The target was a MerR family transcriptional regulator from a Deltaproteobacteria bacterium.

Target sequence: MRFYSRTEIIKLLEIDDGFVEALEREDIVAPDAPARETGEFSEQMLERVRVAYNLVHDLEVNLPGVAIIVQMREEMSGLRHRLEGLLNDLRESSTDR

Starting antibody Fv, numbered sequentially along each chain: VH: QVQLTESGPGLVAPSQSLSITCTVSGFSLTSYNVHWVRQPPGKGLEWLVVIWSDGDDNYNSALKSRLSISKDNSKSQVFLKMNSLQTDDTAMYYCARDNYFDYWGQGTTLTVSS VL: DIELTQSPATLSVTPGDSVSLSCRASQSVSMLVHWYQQKSHESPRLLIKYADELESGIPSRFSGSGSGTDFTLSINSVETEDFGMYFCQQSFRLPRTFGGGTKLEIK

Backbone model:
């Protein structure tokens, strides 16, 4: 699993460092890498920054709104994956005869 | 204790170059970013450049063609160079720590005059 | 660039008065506004970071509020050592920008 430093996120997404800092202070992103890693942020956190940036700059959503949207988006993604897993289990069970 | 101290040439002729040094103590340049900010006499503050803890930098785009920043982590020194000086570059030059500038140096005066 | 507009430009008060200084950003800067005091012939001094966090060693009569575009520095019961210039600064976007300042002076 790849982890990213703060400066890597800033360069990859072409954003300002202050934006990442604002997201951290709003508890939208946080360093989540294991202590041994050279990076600080997971791909999940990088995705949160990317989505947050688009919401703020394309749709002018304020950061409290971004927090809610990011959380809902991830909850929906998690539900989708669980549903897909259940559907696969059901399909495999119906073919076991 | 945290301290920043600027040193520079004081008086420079137009079209010449400026080199000023920020010497820091009480913290590591590998843990904190450092900014340069200037203030013309009797006027407001203008941000110039940041050097990040990892050595990357960002410049005020209005001045980018004339500015260069670097640092020596082992000597606890940050270096600012500015080329093609004009009289409107006359100002007090400060270095400051972190994004909210919790510590400032005392400043060094630059006068650009014939 | 994000413009910060400070008002009023000058505020004349008597020690003991309470005052509020305004800083408005041309676009949202979240909570990333910081306030500085600068006395004659001195470097700026951090008072408030992140809109409302009082810096260590700063008297509790100073406070800050705001988010987005509108920010306020308040001084409850001004003391004689409080006279000088006050600047706001945003750290949300590069280039960093400062307000034009408010001069707090004795009436």

All structures and outcomes described here were computed, and none was measured.

With light-chain M to Y at position 31, in CDR-L1, the binder was predicted to hold the target far more loosely than the starting design did. M31 had rested against target A22, R25 and E26, and the mutant had no reliable bound pose. A rigid ring may have fitted poorly where a flexible chain had lain.

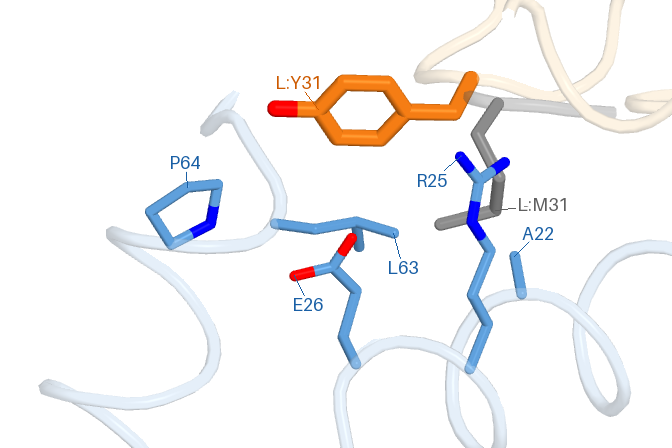
Light-chain M to Y at position 31 near target A22, R25 and E26, with the old side chain gray, the new one orange and target residues blue. Dashes in these pictures mark polar contacts in a single prediction; the text goes by what most predictions agree on, which may be fewer bonds.

Heavy-chain N to Y at position 99, in CDR-H3, gave a worse predicted interface. The small amide had hydrogen-bonded to target E21, a bond the much longer tyrosine probably could not reproduce. No convincing complex emerged.

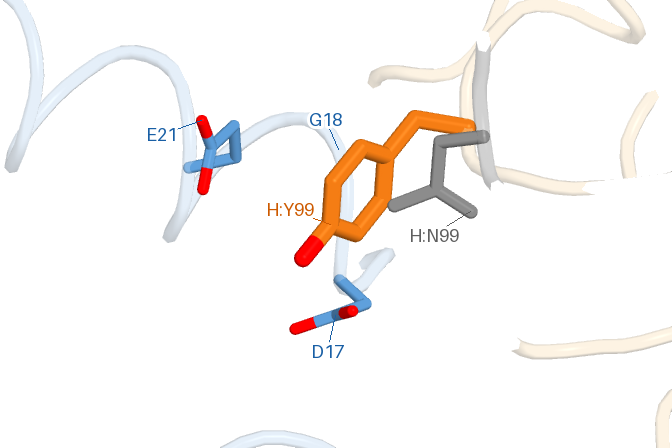
Heavy-chain N to Y at position 99, with target D17, G18 and E21.

In a mutant combining light-chain L to Y at position 32, Y to N at position 50 and R to S at position 93, predicted recognition was far poorer. L32 had covered target G18, Y50 had lain against E21 and R25 while hydrogen-bonding to E21, and R93 had paired with D16. The pose became uncertain, and no single edit could be blamed.

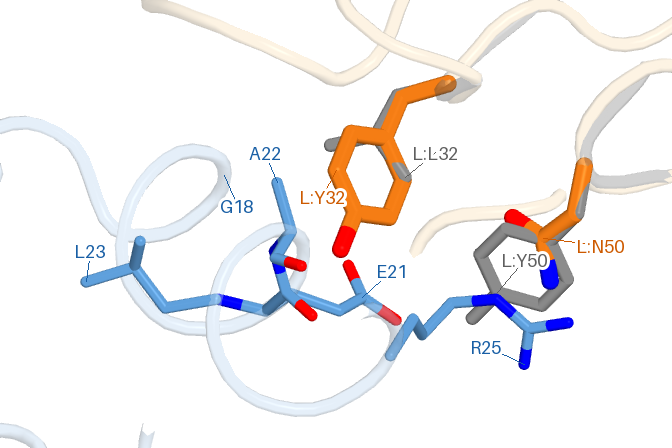
Light-chain L to Y at position 32 and Y to N at position 50, overlaid on the earlier pose near target G18, E21 and R25.

After light-chain S to K at position 30, L to R at position 32 and S to G at position 91, the modelled hold was much weaker. Both serines had only grazed the target. No dependable pose remained, perhaps because long, charged side chains crowded the helix around target G18.

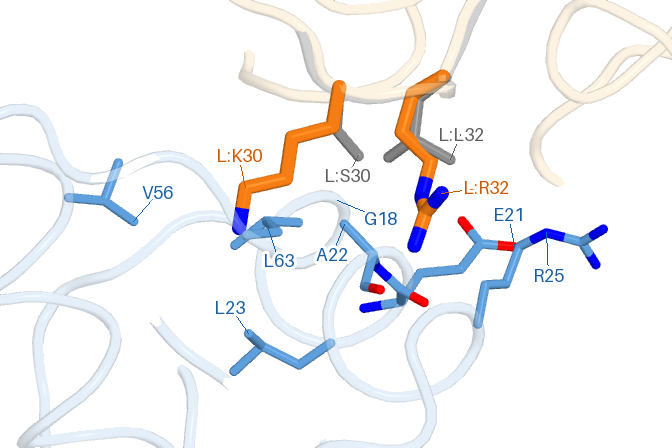
Light-chain S to K at position 30 and L to R at position 32, overlaid on the earlier pose near target G18, A22 and L63.

Light-chain M to N at position 31 made the computed interface far worse, again without a settled pose. Since both a large ring and a short amide had failed here, the starting arrangement seemed to need methionine's pliable, nonpolar reach.

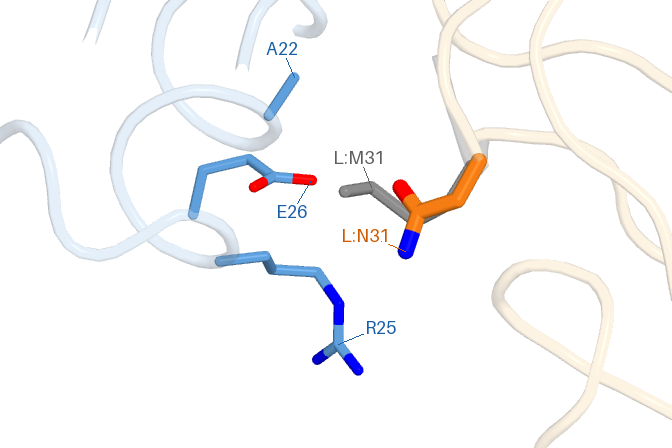
Light-chain M to N at position 31, overlaid on the earlier pose beside target A22, R25 and E26.

With heavy-chain D to Y at position 56, in CDR-H2, predicted recognition fell sharply. The edit removed the carboxylate that had formed a salt bridge with target K11, and the binder could no longer be placed with confidence.

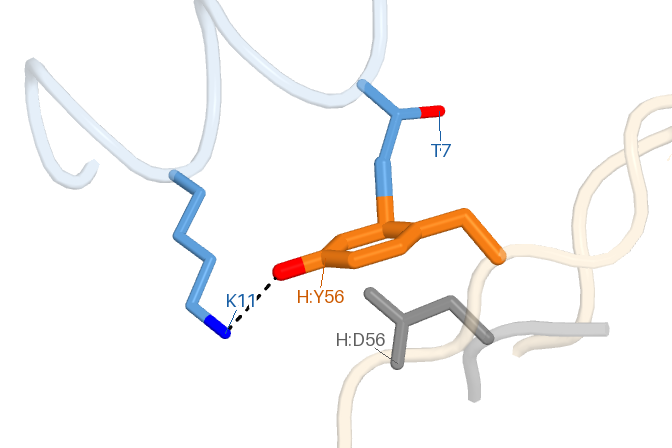
Heavy-chain D to Y at position 56, with target T7 and K11.

Light-chain E to Q at position 53, in CDR-L2, was predicted to loosen the hold greatly. E53 had formed a salt bridge with target R25, and the mutant lacked a trustworthy pose. Glutamine has nearly the shape of glutamate, so the charge itself probably mattered.

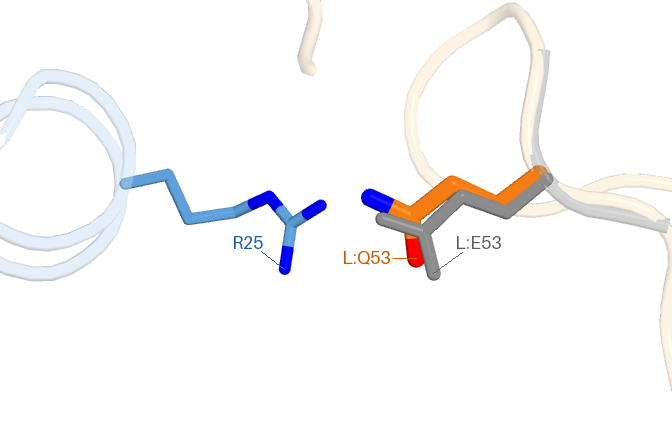
Light-chain E to Q at position 53, overlaid on the earlier pose beside target R25.

Light-chain L to I at position 32 gave a better predicted interface. Leucine had packed against target G18, whereas isoleucine, in a shifted pose, also met F19 and A22. Branching nearer the backbone may have suited the shallow surface that glycine leaves on a helix. Heavy-chain W52, D56 and D57 gained contacts with target I10, T7 and K11, respectively, while light-chain M31 left R25 and E26. This mutant became the best design so far.

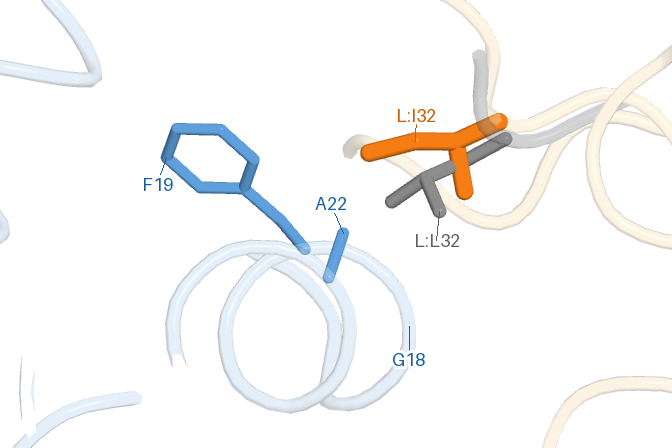
Light-chain L to I at position 32 beside target G18, F19 and A22, with the old binder overlaid on the new pose.

With heavy-chain D to T at position 56, light-chain S to A at position 30 and light-chain L to R at position 94, predicted recognition was poorer than in the best design so far. A30 added contact with target L63, and R94 hydrogen-bonded to the backbone of I10 and I15. T56, however, lost the K11 salt bridge and scarcely reached T7. That loss may have outweighed the gains, although the edits were not separated.

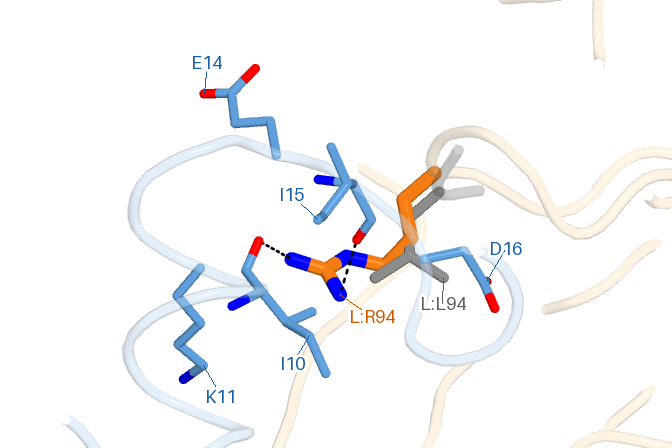
Light-chain L to R at position 94, with target I10, E14, I15 and D16.

After light-chain L to F at position 94, in CDR-L3, the binder was expected to hold far more loosely. The ring kept leucine's contact with target D16 and added I10 and I15, while heavy-chain D54 lost its packing on T7 and light-chain S28 left V56. These changes did not readily explain so large a decline.

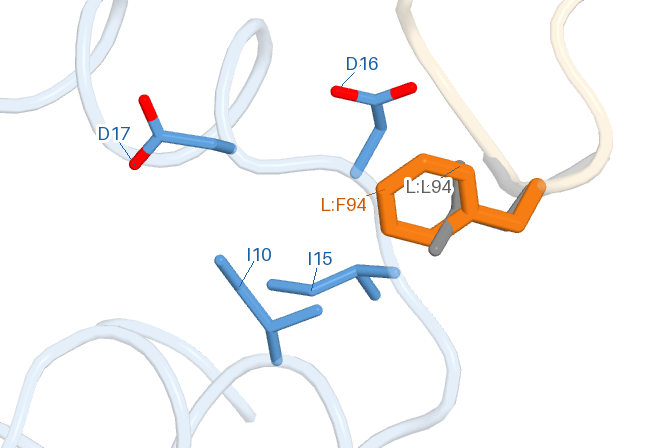
Light-chain L to F at position 94, with target I10, I15 and D16.

Heavy-chain W to Y at position 52, in CDR-H2, improved the predicted interface and was carried forward. Tyrosine retained tryptophan's packing against target T7 and I10 but no longer touched D17. The smaller ring may have covered the nonpolar patch without crowding the acid. Elsewhere, light-chain R93 exchanged a salt bridge with target E14 for a hydrogen bond to H57.

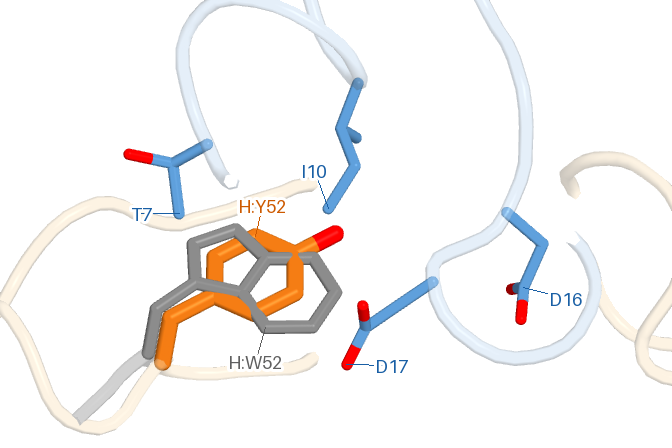
Heavy-chain W to Y at position 52, with target T7, I10 and D17.

In a mutant with light-chain K to Q at position 49, L to F at position 94 and R to T at position 96, predicted recognition was better, and it became the best design so far. The framework K49 had made no steady contact, whereas neutral Q49 hydrogen-bonded to target R25. F94 moved from leucine's place at D16 to E14 and I15, forming a backbone-to-backbone hydrogen bond with E14. T96 gave up arginine's salt bridge with D16, and light-chain Y50 traded E21 for the backbone of G18. Because F94 alone had fared badly in an earlier background, its value seemed to depend on its surroundings, and the credit belonged to the combination.

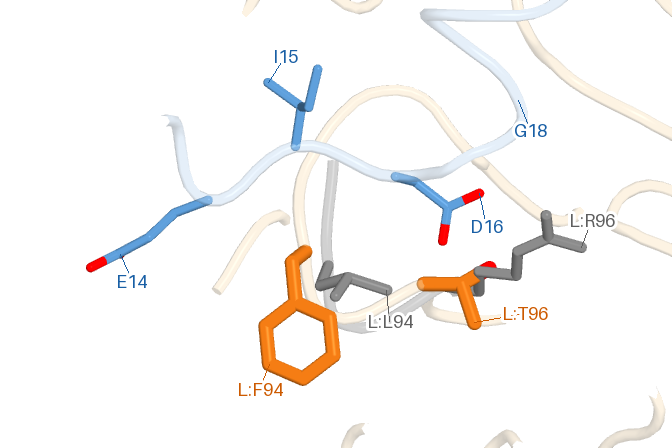
Light-chain L to F at position 94 and R to T at position 96, with target E14, I15 and D16.

With light-chain S to L at position 30, the modelled hold was about as tight as that of the best design so far, which was retained. Leucine extended serine's contact with target V56 to F19, N62 and L63. The loss of a hydrogen bond from heavy-chain N33 to target D17 may have offset this packing.

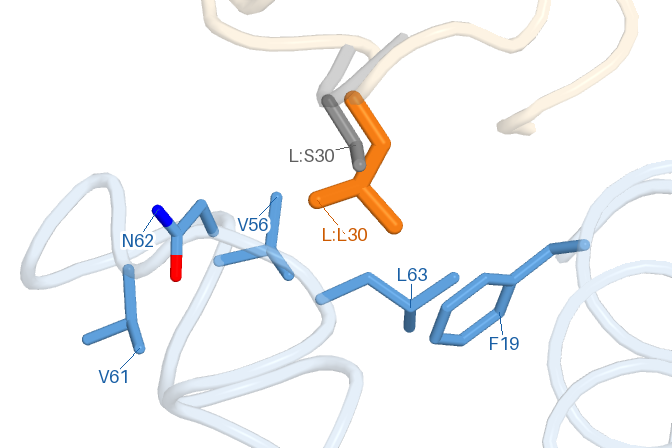
Light-chain S to L at position 30, with target F19, V56, N62 and L63.

Light-chain Q to H at position 27, in CDR-L1, left the predicted interface about equal and was not kept. Glutamine had brushed target Y53 and H57, while histidine packed against H57. Light-chain S28 and R93 also gained hydrogen bonds, but such peripheral contacts apparently added little.

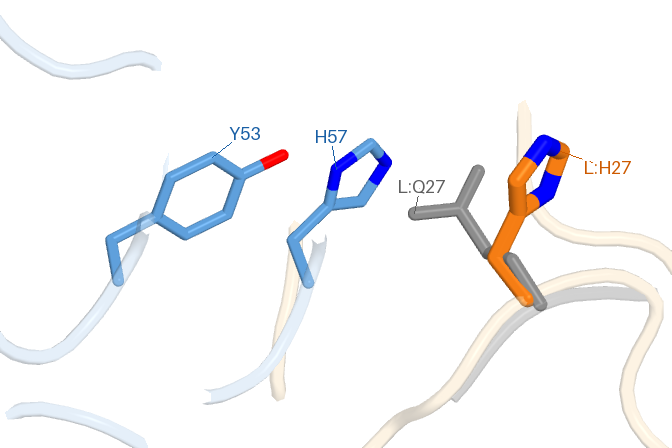
Light-chain Q to H at position 27, with target Y53 and H57.

In the mutant with light-chain S to T at position 91, predicted recognition was essentially intact, and the best design so far stood. Both residues packed against target D16 and made a backbone hydrogen bond with F19, which an extra methyl group need not disturb.

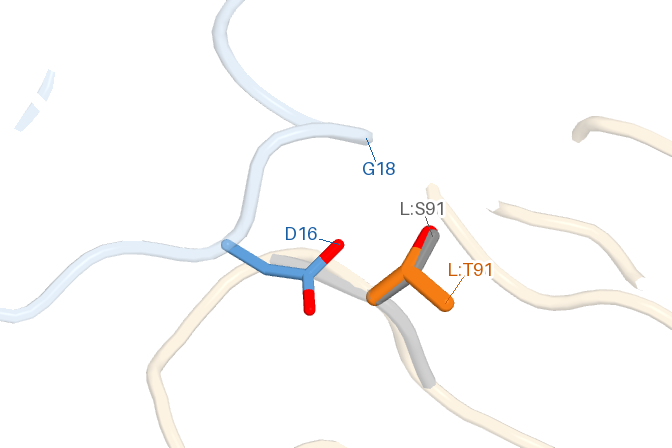
Light-chain S to T at position 91, with target D16 and G18.

After light-chain S to G at position 28, S to A at position 91 and R to Y at position 93, the predicted hold was looser. G28 lost serine's contact with target E60, and A91 kept the F19 backbone bond but no longer packed against D16. Y93 replaced arginine's hydrogen bond to Y53 with packing on Y53 and H57 and a hydrogen bond to H57. Trimming the serines may have cost more than the ring supplied.

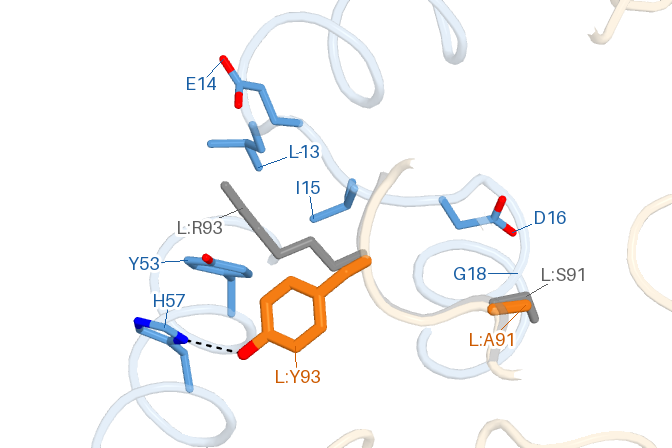
Light-chain S to A at position 91 and R to Y at position 93, with target D16, Y53 and H57.

The best design overall carried heavy-chain Y52 and light-chain I32, Q49, F94 and T96. Its interface was confidently modelled and predicted to be far better than the starting one.

Final sequence: VH: QVQLTESGPGLVAPSQSLSITCTVSGFSLTSYNVHWVRQPPGKGLEWLVVIYSDGDDNYNSALKSRLSISKDNSKSQVFLKMNSLQTDDTAMYYCARDNYFDYWGQGTTLTVSS VL: DIELTQSPATLSVTPGDSVSLSCRASQSVSMIVHWYQQKSHESPRLLIQYADELESGIPSRFSGSGSGTDFTLSINSVETEDFGMYFCQQSFRFPTTFGGGTKLEIK

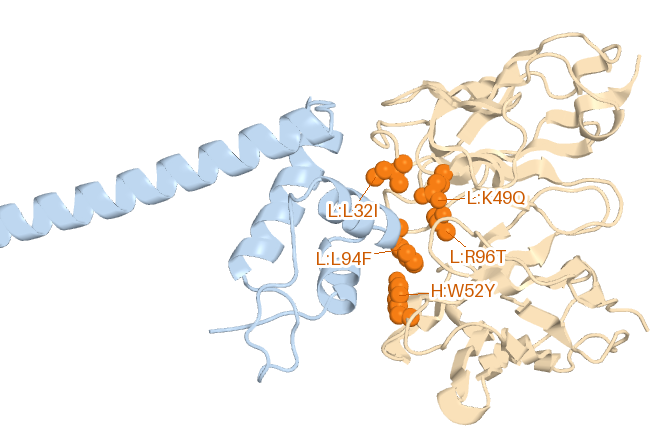
The whole final complex, with the target pale blue, the binder pale orange and side chains that differ from the start as orange spheres.

Against this target, the predictions favored acids at heavy-chain 56 and light-chain 53, facing target K11 and R25, and a small amide at heavy-chain 99 for E21. They favored compact packing, with isoleucine at light-chain 32 over G18, F19 and A22, and tyrosine at heavy-chain 52 against T7 and I10. Light-chain 91, 92 and 94 supplied backbone hydrogen bonds to target F19, D16 and E14, and position 91 accepted serine or threonine. Light-chain Q49, F94 and T96 were favored as a set, while positions 27 and 30 tolerated larger side chains without clear benefit. The predictions argued against removing either acid, placing tyrosine at heavy-chain 99, introducing light-chain F94 alone, or replacing light-chain M31 in the starting pose.